Sequence changes in a minibinder against a DUF3888 domain-containing protein

The target was a DUF3888 domain-containing protein from Alkalihalophilus.

Target sequence: MKRLGMVYICFLLLFLPIQNHVYSKELNLNVDSLELQVQDIMMLQLTDPVSDAVKKYYAKSLKEVPVVYPYEMSVLHIERMDGFRSFRFKVVLDVVPVIGPHIRVGRDRVTLLVTAGETKVISFEHIETFELPPKWAQFKKEE

Starting minibinder sequence: QDPDVIPFWEWLKDTAAYQQYMEEYDRKLAAGNPNEELIEKLQERLDEFVDEQGEKYEEYLREQQ

Here is the predicted structure of the unmutated complex.
Amino acid sequence: MKRLGMVYICFLLLFLPIQNHVYSKELNLNVDSLELQVQDIMMLQLTDPVSDAVKKYYAKSLKEVPVVYPYEMSVLHIERMDGFRSFRFKVVLDVVPVIGPHIRVGRDRVTLLVTAGETKVISFEHIETFELPPKWAQFKKEE
Amino acid sequence: QDPDVIPFWEWLKDTAAYQQYMEEYDRKLAAGNPNEELIEKLQERLDEFVDEQGEKYEEYLREQQ
Repeated sequence: MKRLGMVYICFLLLFLPIQNHVYSKELNLNVDSLELQVQDIMMLQLTDPVSDAVKKYYAKSLKEVPVVYPYEMSVLHIERMDGFRSFRFKVVLDVVPVIGPHIRVGRDRVTLLVTAGETKVISFEHIETFELPPKWAQFKKEE
Repeated sequence: QDPDVIPFWEWLKDTAAYQQYMEEYDRKLAAGNPNEELIEKLQERLDEFVDEQGEKYEEYLREQQ
């Protein structure tokens, strides 16, 4: 009983520190930190290729092109692809385009390949469609 | 539709009232990690503001006659 109880306690303690070690540092959007400024600069640079992908997707259902604002994009994942200090990145974004007076039209997952001299969308996944309010139905194409 | 009449959205987006309102709206939306409830409240307030501007737009339309 003492040996089994000691092993159980040690096993629990090992798992607790492991979980604490895995937690990631979340960016505090309420503090104008260097990290927030760097993310905002990155989002500004990514806006054009993301906007092009959004335009292509929504052209089939909307009469006007939805707008993508940098603060309506968030980073889901970043992968450095070719090892330490290589400059080839895969960036996965959660994107919420808007139309007219900031009417949310959908939620999309956009994956970009970012390299020296090139930034391009390599995947676009539509996650959710938001219904337009009746007063803004004019933006919707007819079936 | 009368080609000489500016559509409501085209009229609204260029008004000072709308531009000032959207500066504050954008700051609130960008300021943190808004949950779905806060976003819904911000959108409801924006919808009410837009309705108020609609009354001014109808006055503009009457002046075109």

All structures and binding effects described here were predicted by computation rather than measured.

The first design combined p.Ala30Pro in binder helix 2 with p.Asp51Gly in helix 3. Its predicted binding was impaired relative to the starting sequence, which remained the baseline. Neither molecule could be placed reliably on the target, so contacts offered no explanation, although proline and glycine both tend to destabilize helices.

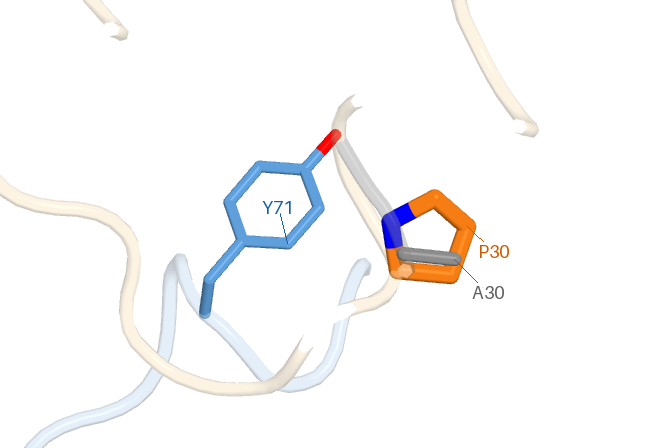
The p.Ala30Pro site near target Tyr71, with the old binder laid onto the new pose; in all close-ups the old side chain is gray, the new one orange and target residues blue. Each close-up shows one of several predicted models, with close polar atoms joined by dashes; the text counts only contacts that most of the models share.

With p.Tyr18Lys in helix 2 and p.Glu36Lys in helix 3, the binder was expected to grip the target more loosely than the baseline did. The pair removed an aromatic ring and made the binder more positive, but its placement remained uncertain and the cause was unclear.

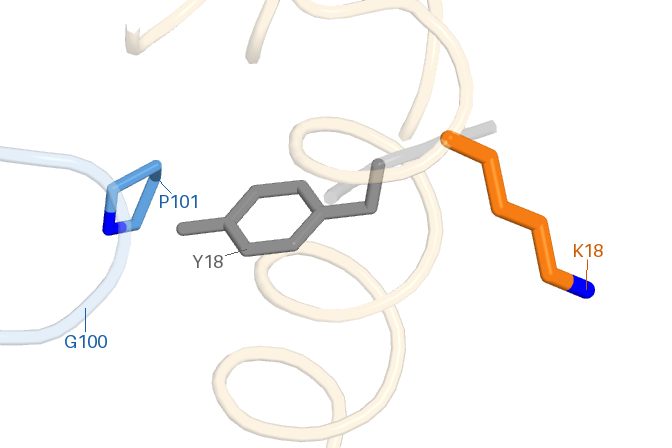
The p.Tyr18Lys change with target Gly100 and Pro101.

Carrying p.Met22Leu in helix 2, the binder was modelled as impaired in binding. A flexible hydrophobic side chain had become a branched one, again with no dependable pose to account for the result.

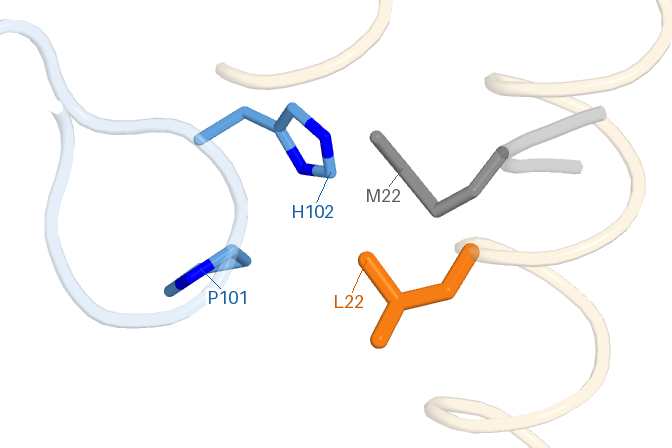
The p.Met22Leu change with target Pro101 and His102.

According to the prediction, p.Asp26Ser in helix 2 and p.Asp51Tyr in helix 3 made the binder worse at holding the target. Two negative charges were removed, but no contacts could be assigned before or after. The starting sequence was retained.

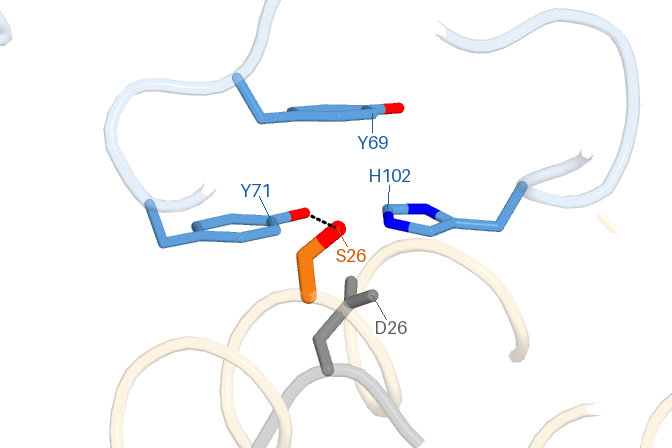
The p.Asp26Ser change with target Tyr69, Tyr71 and His102.

The change p.Leu29Gln, in helix 2, gave what was likely a better binder than the baseline. A well-defined pose emerged, in which binder Gln29 lay against target Tyr71 and hydrogen-bonded to target Glu72. Glutamine probably suited this spot because it could both cover a ring and offer an amide to a carboxylate, whereas leucine has no polar group. This design became the baseline.

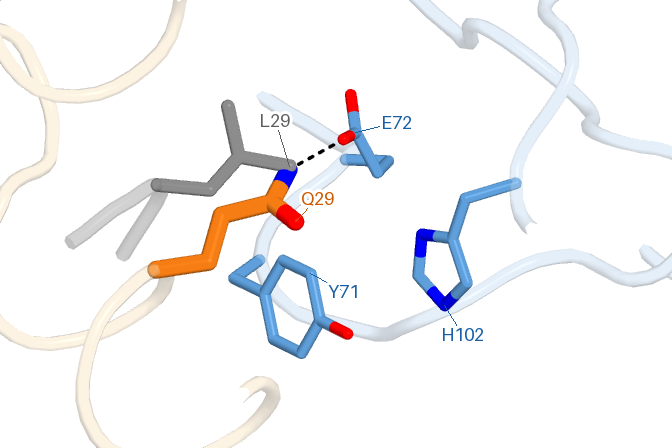
The p.Leu29Gln change with target Tyr71, Glu72 and His102.

Predicted affinity following p.Trp9Phe, in helix 1, turned out far lower. Binder Trp9 had rested on target Gly100, Pro101 and Phe139 and formed a hydrogen bond to target Glu64. With phenylalanine, the pose was no longer reliable. The smaller ring presumably covered less of this patch, and it lacked the indole hydrogen-bond donor.

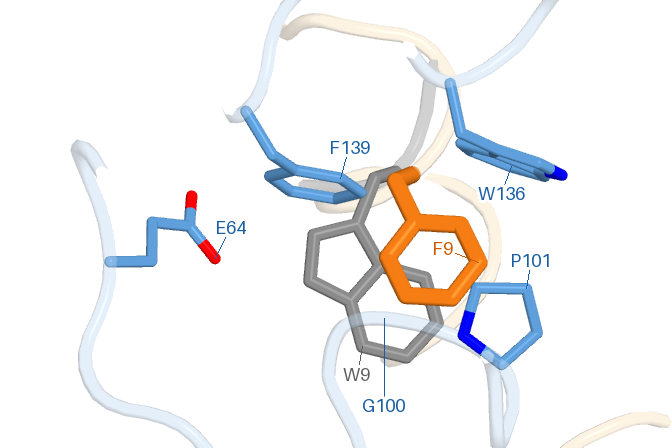
The p.Trp9Phe variant laid onto the earlier pose, with target Glu64, Gly100, Pro101, Trp136 and Phe139.

In terms of predicted binding, the design with p.Tyr18Phe in helix 2 and p.Asp51His in helix 3 was severely impaired. Binder Tyr18 had lain against target Pro101, and binder Asp51 had formed a salt bridge with target Lys135. The variant had no settled placement. Losing the charge pair was a plausible cause, but could not be separated from losing the tyrosine hydroxyl.

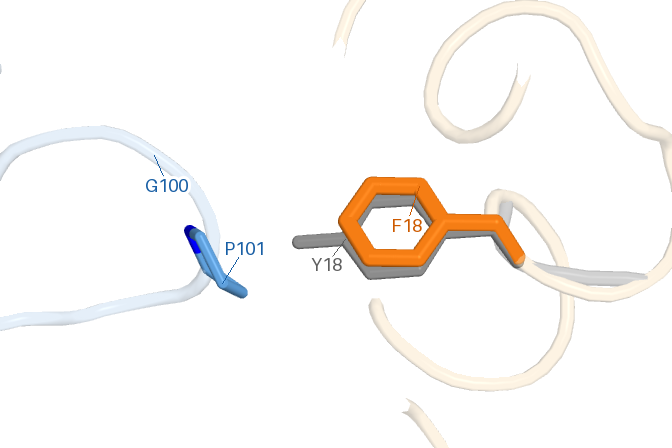
The p.Tyr18Phe variant laid onto the earlier pose, with target Gly100 and Pro101.

Once p.Val50Asn was made in helix 3, the binder was expected to grip far more loosely than the baseline. Binder Val50 had nestled against target Pro101 and Trp136, and the pose became uncertain without it. A polar amide was probably ill suited to these largely nonpolar rings.

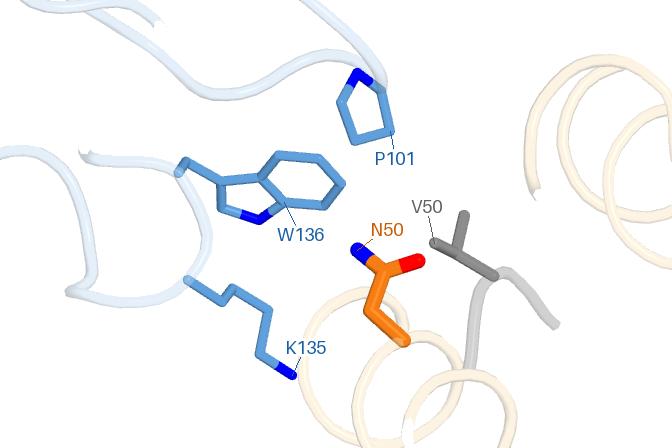
The p.Val50Asn change with target Pro101, Lys135 and Trp136.

Carrying p.Pro34Ser in the loop after helix 2 and p.Asp51Phe in helix 3, the binder was greatly impaired in modelled binding. Binder Pro34 had contacted target Leu29, and the variant could not be positioned with confidence. The salt-bridging aspartate had again been removed, although a more flexible loop might also have contributed.

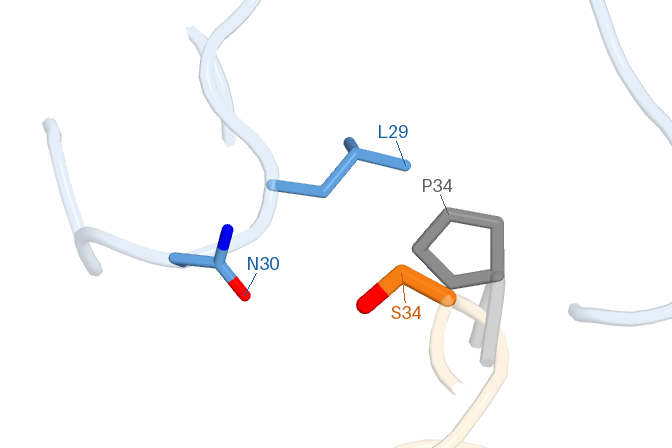
The p.Pro34Ser variant laid onto the earlier pose, with target Leu29 and Asn30.

The prediction for p.Phe8Gln in helix 1, together with p.Asn33Gly in the loop, was a binder worse at holding the target. Binder Phe8 had packed against target Trp136, while binder Asn33 only grazed target Leu29 and Tyr71. No clear pose remained. Loss of the aromatic contact seemed the likelier cause, though neither change was tested alone.

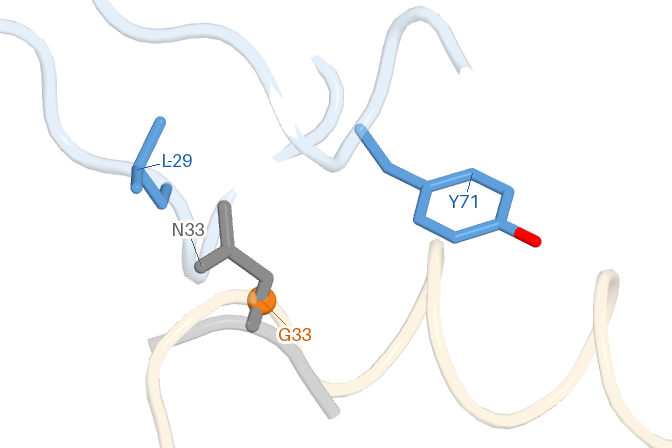
The p.Asn33Gly variant laid onto the earlier pose, with target Leu29 and Tyr71.

With p.Ile39Val in helix 3, the binder was likely on par with the baseline, which was kept. Both side chains merely brushed target Arg104, suggesting that the extra carbon of isoleucine contributed little.

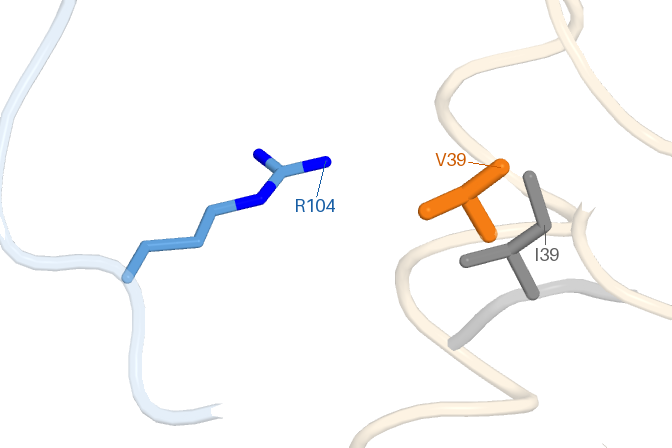
The p.Ile39Val change with target Arg104.

Computed affinity following p.Tyr25Phe and the reversion p.Gln29Leu, both in helix 2, was lower. Binder Tyr25 had lain on target His102, and binder Gln29 had engaged target Tyr71 and Glu72. The pose became uncertain, as it had been with leucine originally, so the reversion may have been sufficient to explain the result.

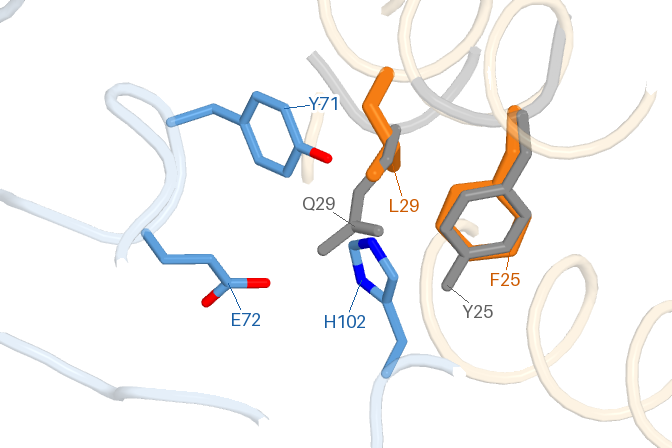
The p.Gln29Leu and p.Tyr25Phe variant laid onto the earlier pose, with target Tyr71, Glu72 and His102.

Predicted binding of the design with p.Asp26His and p.Gly32Ala, both in helix 2, was greatly improved. Binder Asp26 had packed against and hydrogen-bonded to target Tyr71 alone, whereas histidine did both with Tyr69 and Tyr71. A polar ring plausibly suited this pair of tyrosines. Position 32 made no consistent target contact with either residue, but alanine may have steadied the helix, so the credit could not be divided.

Elsewhere, binder Tyr25 and Gln43 gained hydrogen bonds to target His102. Binder Gln29 lost its bond to target Glu72, and binder Pro34 and Leu46 lost their packing against target Leu29 and His102, respectively. This design became the baseline.

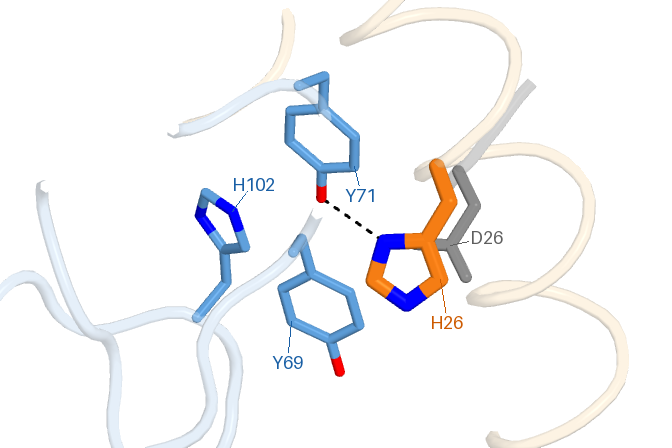
The p.Asp26His change with target Tyr69, Tyr71 and His102.

When p.Trp9Phe in helix 1 was combined with p.Gln20Glu in helix 2, the binder was expected to grip far more loosely than the baseline. Binder Gln20 had made no lasting target contact, while Trp9 had covered target Gly100, Pro101 and Phe139. The pose again became unreliable. Since Trp9 had no hydrogen bond to Glu64 in this baseline, ring size seemed the better explanation for both phenylalanine results.

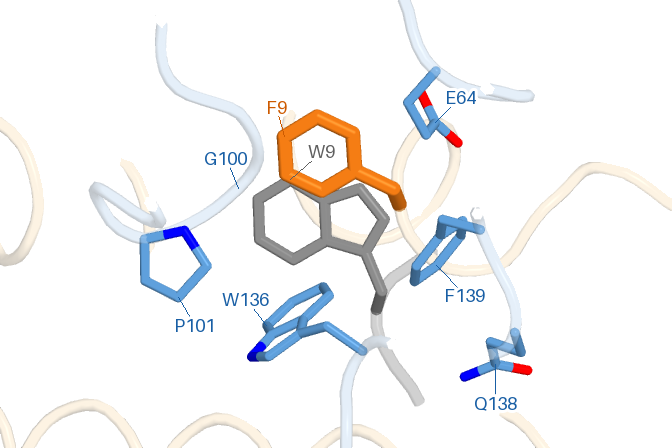
The p.Trp9Phe change with target Glu64, Gly100, Pro101, Trp136, Gln138 and Phe139.

Carrying p.Tyr25Phe in helix 2 and p.Ile39Ser in helix 3, the binder was improved in predicted binding. Binder Phe25 gave up the hydrogen bond to target His102 but kept the ring packing. Binder Ser39 hydrogen-bonded to target Arg104, which isoleucine had only skimmed. A hydroxyl probably suited the arginine better than hydrocarbon did, although its contribution was not isolated. Both changes were carried forward.

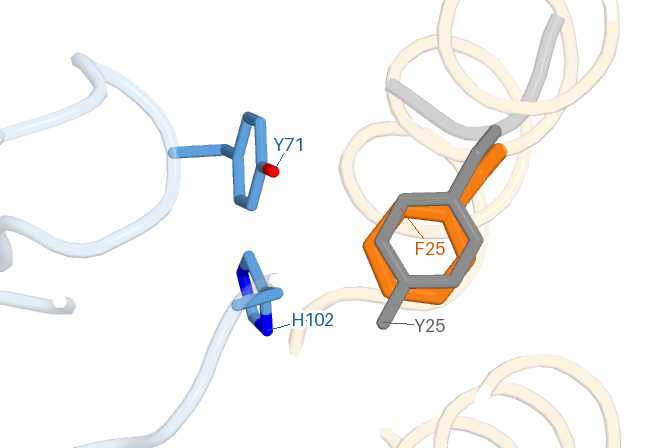
The p.Tyr25Phe change with target Tyr71 and His102.

According to the prediction, p.Leu46Glu in helix 3 made the binder much worse at holding the target. Binder Leu46 had only lightly touched target Pro101 and His102, yet the variant had no trustworthy pose. Such light contact hardly explained the loss; glutamate may have placed a charge in a sheltered spot or disturbed the binder's own core.

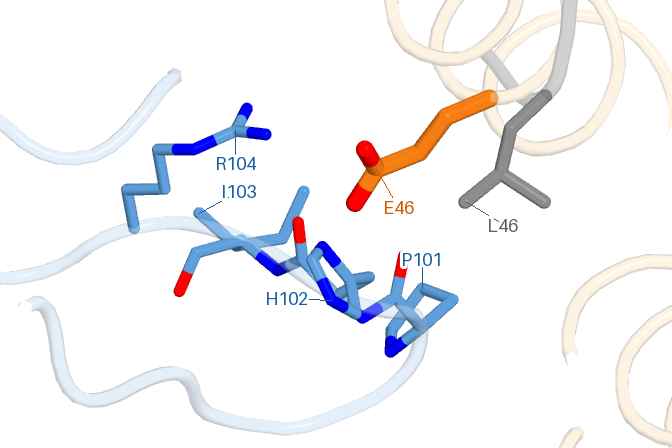
The p.Leu46Glu change with target Pro101, His102, Ile103 and Arg104.

The pairing of p.Phe8Leu in helix 1 and p.Val50Ile in helix 3 gave what was likely a poorer binder than the baseline. Binder Leu8 scarcely reached target Trp136, against which phenylalanine had packed. Binder Ile50 kept valine's contact with Trp136 and added one with target Pro101. The weakened contact at position 8 was the more apparent cause, though crowding by isoleucine was not excluded. Neither change was kept.

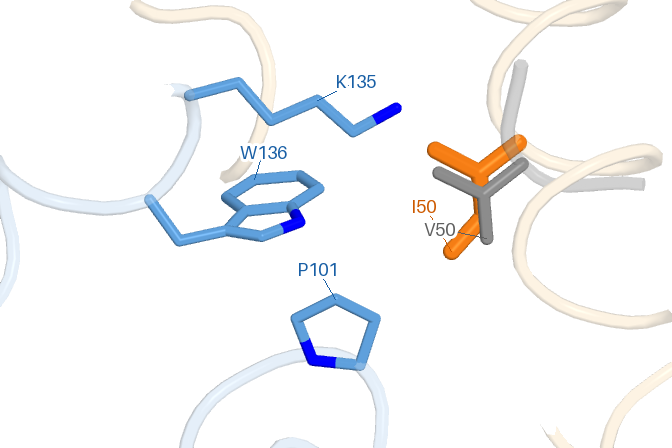
The p.Val50Ile change with target Pro101, Lys135 and Trp136.

The best design overall carried p.Tyr25Phe, p.Asp26His, p.Leu29Gln, p.Gly32Ala and p.Ile39Ser. It had a confidently modelled interface and was predicted to bind far better than the starting sequence.

Its sequence: QDPDVIPFWEWLKDTAAYQQYMEEFHRKQAAANPNEELSEKLQERLDEFVDEQGEKYEEYLREQQ

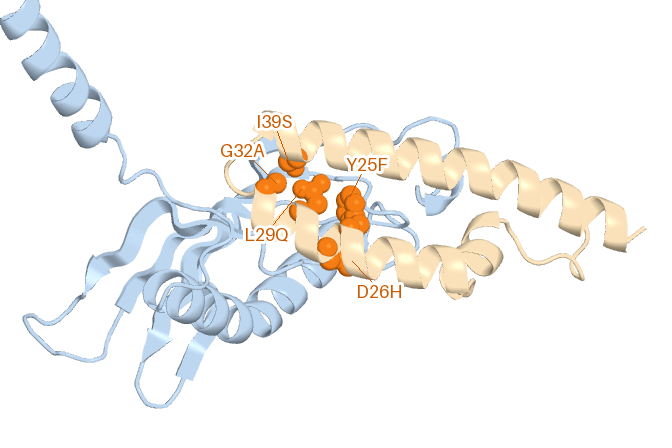
The final complex, with the target pale blue, the binder pale orange and side chains differing from the start as orange spheres.

Taken together, the predictions favored nonpolar cover for the target's Gly100, Pro101, Trp136 and Phe139. The binder supplied this through a large indole at position 9, aromatic rings at 8 and 18, and a small hydrophobic side chain at 50. Target Tyr69 and Tyr71 were best matched by histidine at binder position 26, which contacted both rings and retained a hydrogen bond to Tyr71, with binder Gln29 and Ala30 also lying against Tyr71. Target His102 took an aromatic ring from position 25, whose hydroxyl appeared dispensable, and hydrogen bonds to its side chain and backbone from binder Gln43. The favored partners for target Arg104 and Lys135 were a serine at 39 and an aspartate at 51, respectively.

The predictions disfavored shrinking Trp9, returning position 29 to leucine, and placing glutamate at 46 or asparagine at 50. Every design that replaced Phe8, Tyr18 or Asp51 also fared worse, although each carried a second change. Binder Glu10 remained close to the like-charged target Glu64, a possible repulsion that was never tested.